Target, preprotein translocase subunit TatB from Actinomycetes (possibly a single domain): MSGPVGGTAPPEGTAPAAGTAPVEVLDCRGQRCPLPVIKLARRLPELPVGAVLRVLADDPAAAVDIPAWCRMRGQEFVAAHDEGPGYDVRRVG

Starting design, an 88-residue minibinder: GSNELVPLNDLARQFISLLLRMRKRAKKEGAEERASRLYYIAVELISKLIDKNGSDKYVTESDAREVKRRFKEAREADPLFPDKEFDQ

Predicted starting complex, target first:
Amino acid sequence: MSGPVGGTAPPEGTAPAAGTAPVEVLDCRGQRCPLPVIKLARRLPELPVGAVLRVLADDPAAAVDIPAWCRMRGQEFVAAHDEGPGYDVRRVG
Amino acid sequence: GSNELVPLNDLARQFISLLLRMRKRAKKEGAEERASRLYYIAVELISKLIDKNGSDKYVTESDAREVKRRFKEAREADPLFPDKEFDQ
């Protein structure tokens, strides 16, 4: 994040998440991993690029698995929230 | 019967215990990507299962068994996850 300076133009790909409000909530509470990850994987491509999907998942494994899935699939992990618990993921491509 | 519907959550429960143990072994051995690869394979197999059954809540028992069999084959191909420790 605190990369080399090039700060006269808006940084792309390194900017903090702008427009982080989710367009949809995917409720996976009561479901065990990998099911919340599977539902994320299936729903996210159906949303517009740039859209944020909030996944609600109470399986503790989701806290590790959702960010890992994002890295593996080249999607943006935006934030985790204690409420839900929730995990915000932005569709990149 | 083999056409009996079972909750997909029951299948997921079996996988989560196994995947967590595999992740722990891989981390200990500095090979986390090998567990991540198998995790991705499990996600793909279950996604195809959902497509085939038209449900993200119930699947046939026979399809659940086939997904478990295919995942076991993928796991067995990696010597980091031997049957003695990871079968069932």

The site comprised a target loop around R32–P34, helical residues from L35 to R42, and a second helical stretch including D65, M72 and R73. Binder helix 1 lay against target R32, C33 and L35, while helix 2 covered target I38, R42, M72 and R73. Binder R23, D51 and D56 formed salt bridges with target D65, R42 and K39, respectively. All structures and outcomes were computed predictions, and none was tested experimentally.

Each trial was compared with the parent sequence, the best design up to that point. All mutations were in the binder.

In trial 1, S36D in helix 2 was predicted to be tolerated. Serine had only grazed target M72, whereas aspartate formed a salt bridge with target R71. The new charge pair brought no clear gain, and the parent sequence was kept.

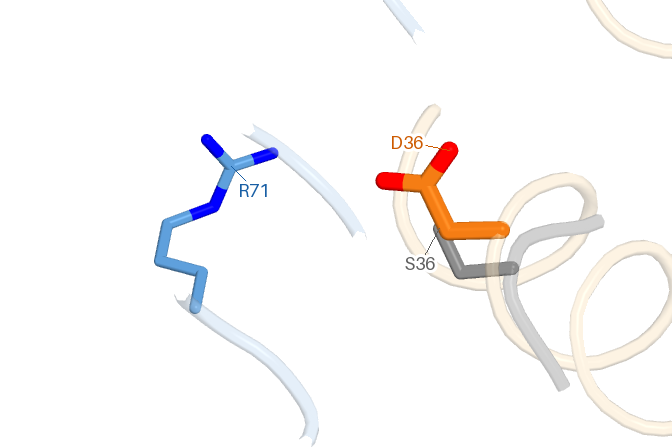
S36D is shown with target R71, with the old side chain in gray, the new one in orange and the target in blue. The close-ups each come from a single predicted structure, whose polar contacts are dashed; the text counts only contacts that most of the models share.

Trial 2, L8V+R23H in helix 1, was inferior by the score and was discarded. L8 had packed against target L35, and R23 had paired with target D65. The variant could not be placed reliably on the target. Valine is shorter and histidine is mostly uncharged, so either mutation could have been responsible.

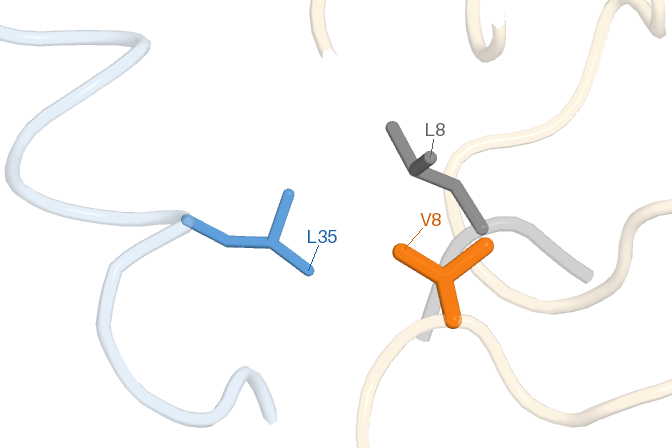
L8V is shown with target L35.

In trial 3, I46V+S47Q in helix 2 was predicted to be damaging and was dropped. I46 had rested on target I38, while S47 had hydrogen-bonded to target R42 through both backbone and side chain. No dependable model of the complex emerged, and the two effects could not be separated.

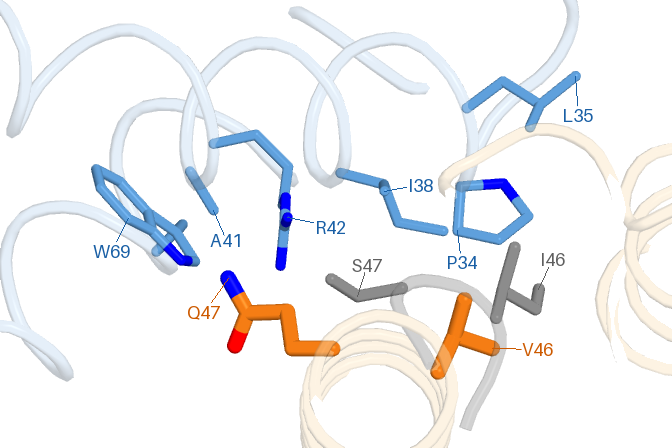
I46V+S47Q is shown with target P34, L35, I38, A41, R42 and W69.

Trial 4, D51L in helix 2, was inferior by the score, so aspartate stayed. The variant's placement was uncertain, but leucine cannot form the salt bridge to target R42, which probably explained the decline.

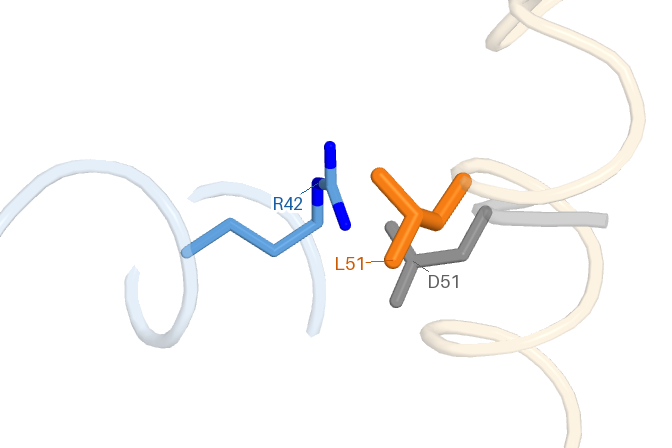
D51L is shown with target R42.

In trial 5, Y40D in helix 2 was level with the parent sequence and was not adopted. Tyrosine had packed against target M72 and R73 and hydrogen-bonded to the latter. Aspartate formed a salt bridge with that arginine, and binder S36 settled against target M72. Binder Y39, however, lost its contacts with target P34 and D65, perhaps offsetting these gains.

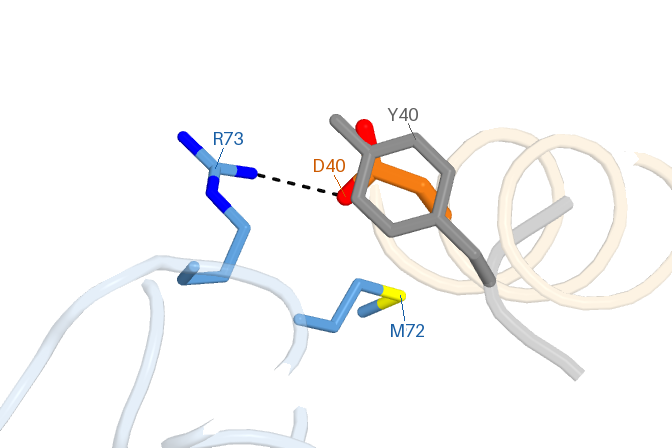
Y40D is shown with target M72 and R73.

Y40F, in trial 6, was predicted to be tolerated, and the parent sequence stood. Lacking the hydroxyl, the ring gave up target R73 and packed against target A68, W69 and M72. Nonpolar contact apparently made up for the hydrogen bond.

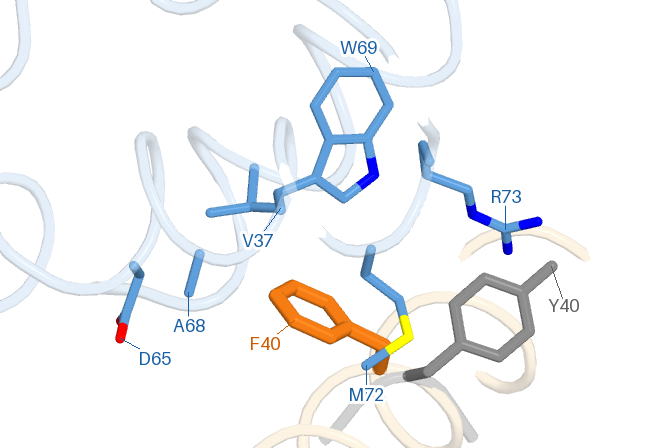
Y40F is shown with target V37, D65, A68, W69, M72 and R73.

Trial 7, F15M in helix 1, was neutral by the score and was not retained. Phenylalanine had merely brushed target P34, and methionine found no consistent partner, so little changed at the interface.

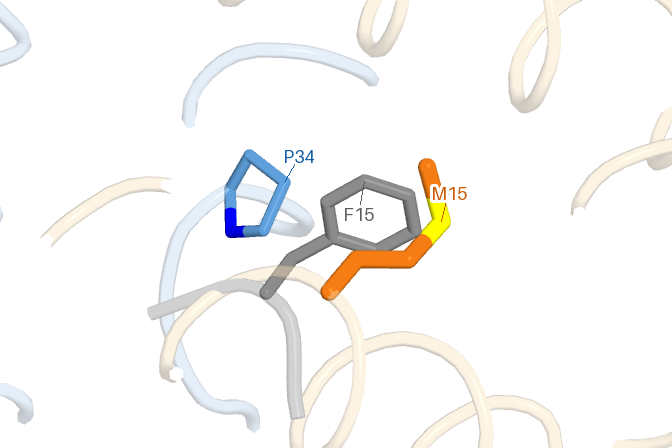
F15M is shown with target P34.

In trial 8, I16S+Y40M was far superior by the score and became the parent sequence. In helix 1, isoleucine had packed against target C33, whereas serine lightly touched target C33, P34 and D59. M40 lost tyrosine's hydrogen bond but kept the packing on target M72 and R73 and added W69. Binder F15 and L19 also closed onto target P34, and binder S36 onto target M72. A smaller residue at 16 and a flexible one at 40 may have let the helices seat more closely, but neither mutation was tested alone.

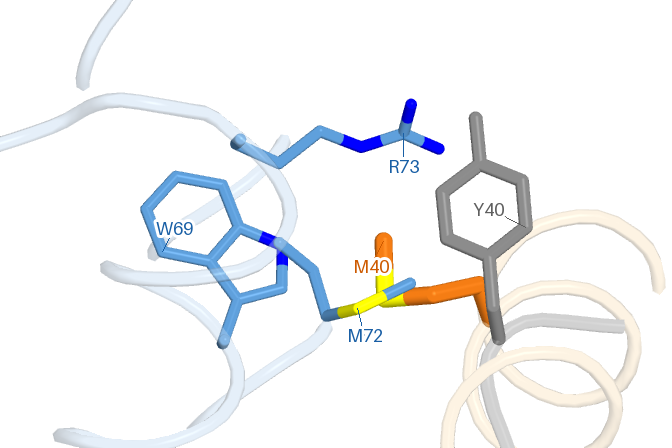
Y40M is shown with target W69, M72 and R73.

Trial 9, D51Y, was predicted to be severely damaging and was rejected. The salt bridge to target R42 disappeared, and tyrosine made no lasting contact in its place. Binder S47 also lost its backbone hydrogen bond to that arginine, suggesting that aspartate had helped to position it.

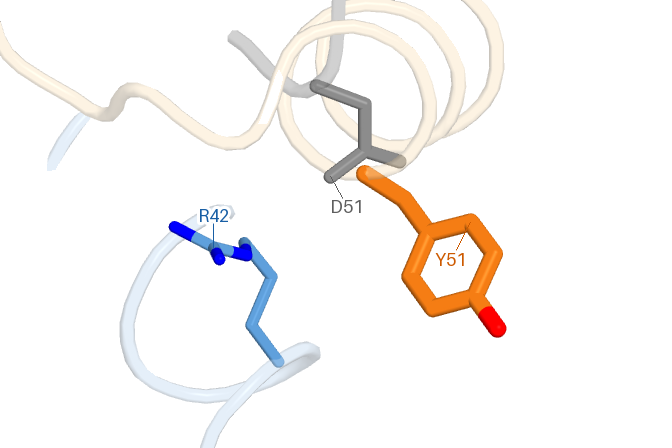
D51Y is shown with target R42.

In trial 10, D51E was inferior by the score and was set aside. Glutamate preserved the charge, yet the salt bridge to target R42 gave way to marginal contact. Side-chain length therefore seemed to matter as well as charge.

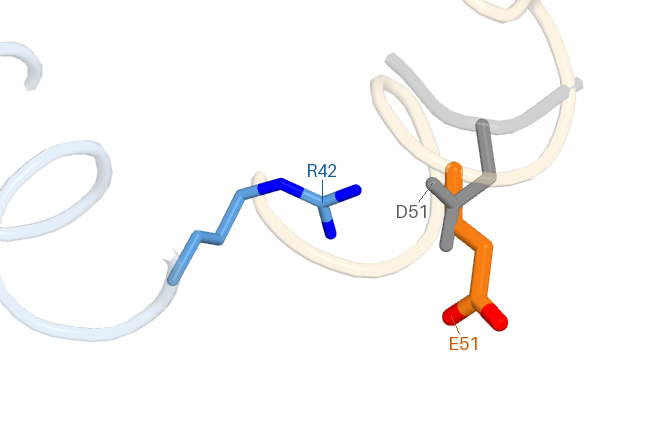
D51E is shown with target R42.

Trial 11 applied S36D to the current parent sequence, where it was predicted to be advantageous and was carried forward. Aspartate packed against target M72, as serine had. Elsewhere, binder N9 gained packing on target Q31 and R32, and binder S16 formed a backbone-to-backbone hydrogen bond with target C33. Binder F15 and L19 eased away from target P34, and M40 from target R73. The local contacts did not explain the gain, but the contrast with trial 1 indicated that the effect depended on the surrounding sequence.

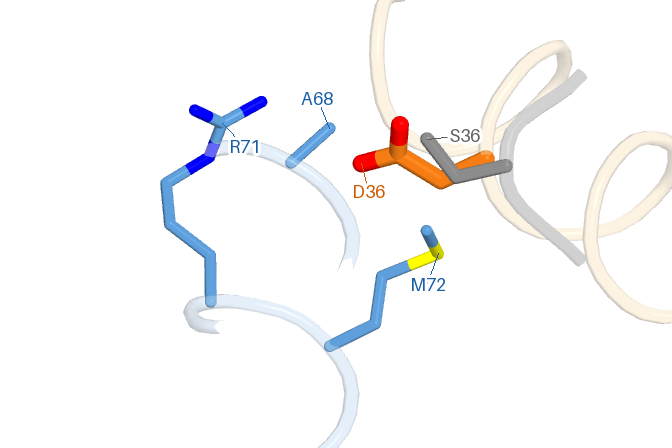
S36D is shown with target A68, R71 and M72.

In trial 12, R13Y+F15A in helix 1 was inferior by the score and was discarded. Tyrosine preserved the packing on target R32, while alanine kept only a faint contact with target P34. Binder S16 lost its hydrogen bonds to target C33 and D59, a plausible cause that could not be assigned to either mutation.

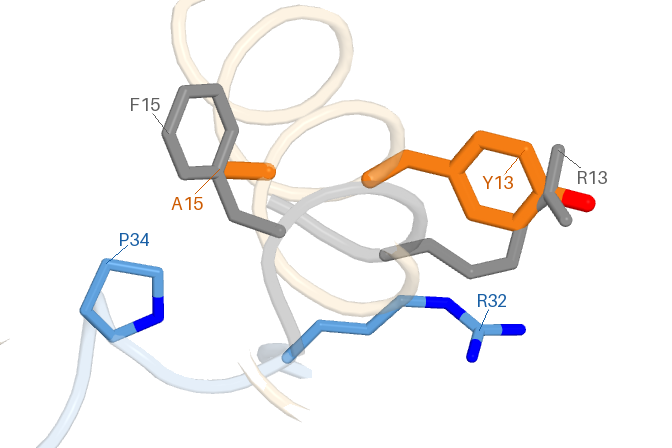
R13Y+F15A is shown with target R32 and P34.

S47L, in trial 13, was predicted to be tolerated but was not adopted. Leucine exchanged a backbone hydrogen bond to target R42 for packing on target I38, A41 and R42. Binder F15 and L19 regained target P34, and S16 gained a hydrogen bond to the target C33 backbone. Binder N9 lost its packing on target Q31 and its hydrogen bonds to target G30 and R32. These changes appeared to cancel out.

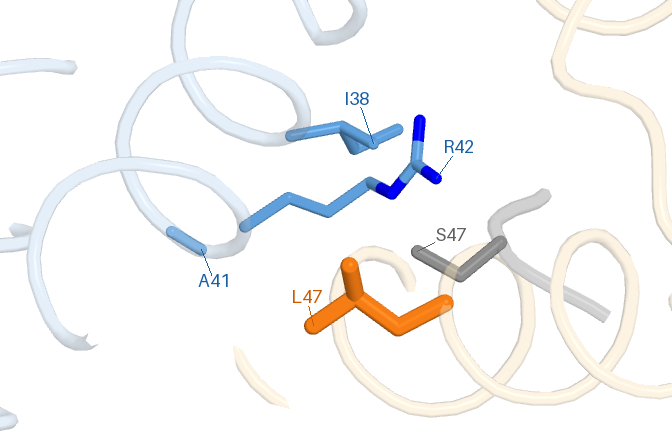
S47L is shown with target I38, A41 and R42.

Trial 14, Y39L in helix 2, was superior by the score and became the parent sequence. Tyrosine had contacted target P34, V37 and D65, with a hydrogen bond to the last. Leucine kept only the packing on target D65, but binder R23, M40 and V43 gained contacts with target V64, R73 and V37, respectively. Removing the bulky ring may have allowed these neighbors to fit better.

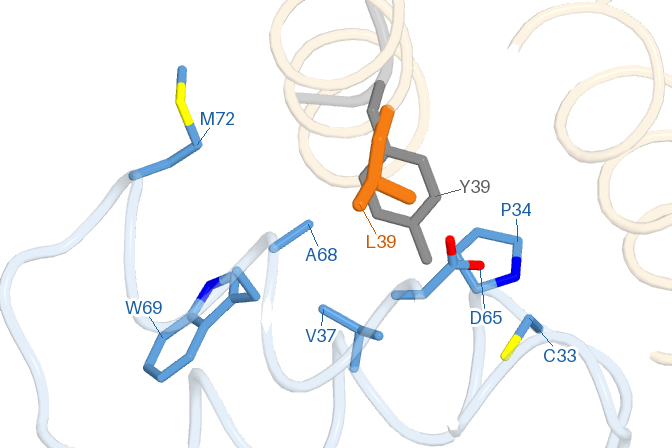
Y39L is shown with target C33, P34, V37, D65, A68, W69 and M72.

In trial 15, L8M was neutral by the score, and leucine remained. Methionine packed against target L35 as leucine had, consistent with their similar size and nonpolar character. Binder S47 gained contact with target I38, while binder R13 approached the like charge of target R32.

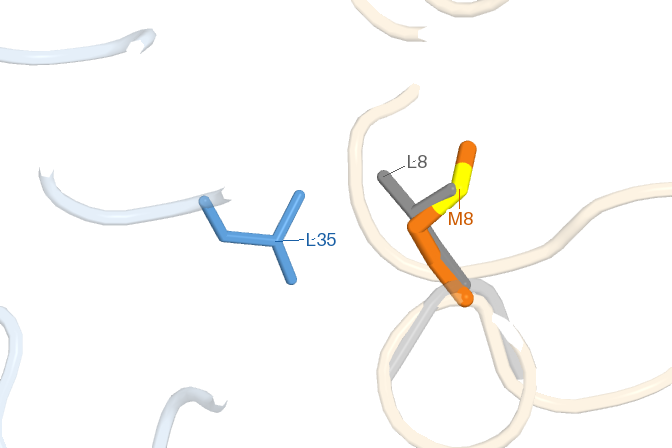
L8M is shown with target L35.

Trial 16, M40F+S47Q, was far inferior by the score and was rejected. Phenylalanine kept target M72 and R73 but lost W69. Glutamine replaced the hydrogen bonds to target R42 with packing on target I38 and R42. Binder S16 lost its packing on target C33, the salt bridge from binder loop residue D56 to target K39 broke, and the positive charges of binder R13 and target R32 drew close. The disturbance spanned the interface, and neither mutation could be singled out.

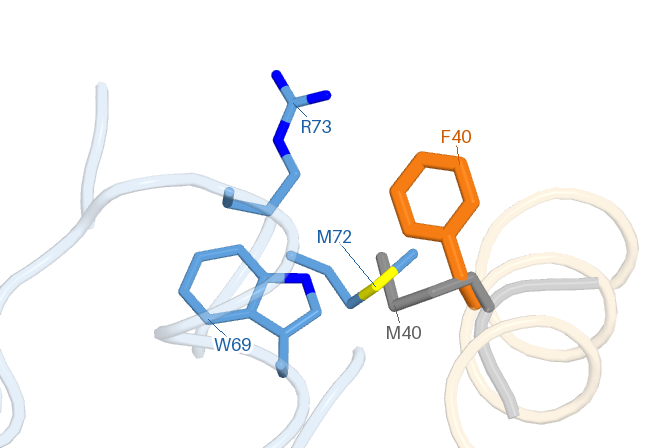
M40F is shown with target W69, M72 and R73.

The best design, from trial 14, carried I16S+S36D+Y39L+Y40M. It was far superior to the start by the score, and its interface was predicted with confidence.

Final sequence: GSNELVPLNDLARQFSSLLLRMRKRAKKEGAEERADRLLMIAVELISKLIDKNGSDKYVTESDAREVKRRFKEAREADPLFPDKEFDQ

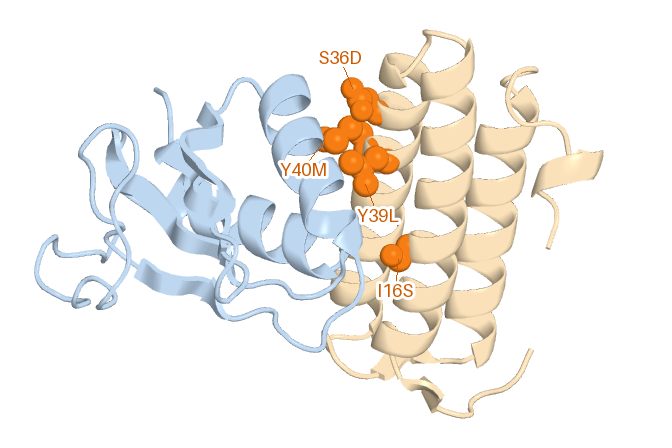
The final complex is shown with the target in pale blue, the binder in pale orange and the side chains that differ from the start as orange spheres.

Overall, the predictions favored a nonpolar center bordered by complementary charges. Binder L8 and A12 covered target L35, and binder V43 and I46 covered target I38. Binder R23, D36, D51 and D56 formed salt bridges with target D65, R71, R42 and K39, respectively. Small polar side chains suited the target loops, with binder N9 hydrogen-bonding to the backbone of target G30 and R32, and S16 to target D59. Leucine was preferred to tyrosine at binder position 39, and the flexible M40 against target W69, M72 and R73 was favored in combination with S16. The predictions argued most clearly against replacing D51, even with glutamate. They also disfavored L8V+R23H, R13Y+F15A and both pairs containing S47Q, although those mutations were not isolated in the same backgrounds.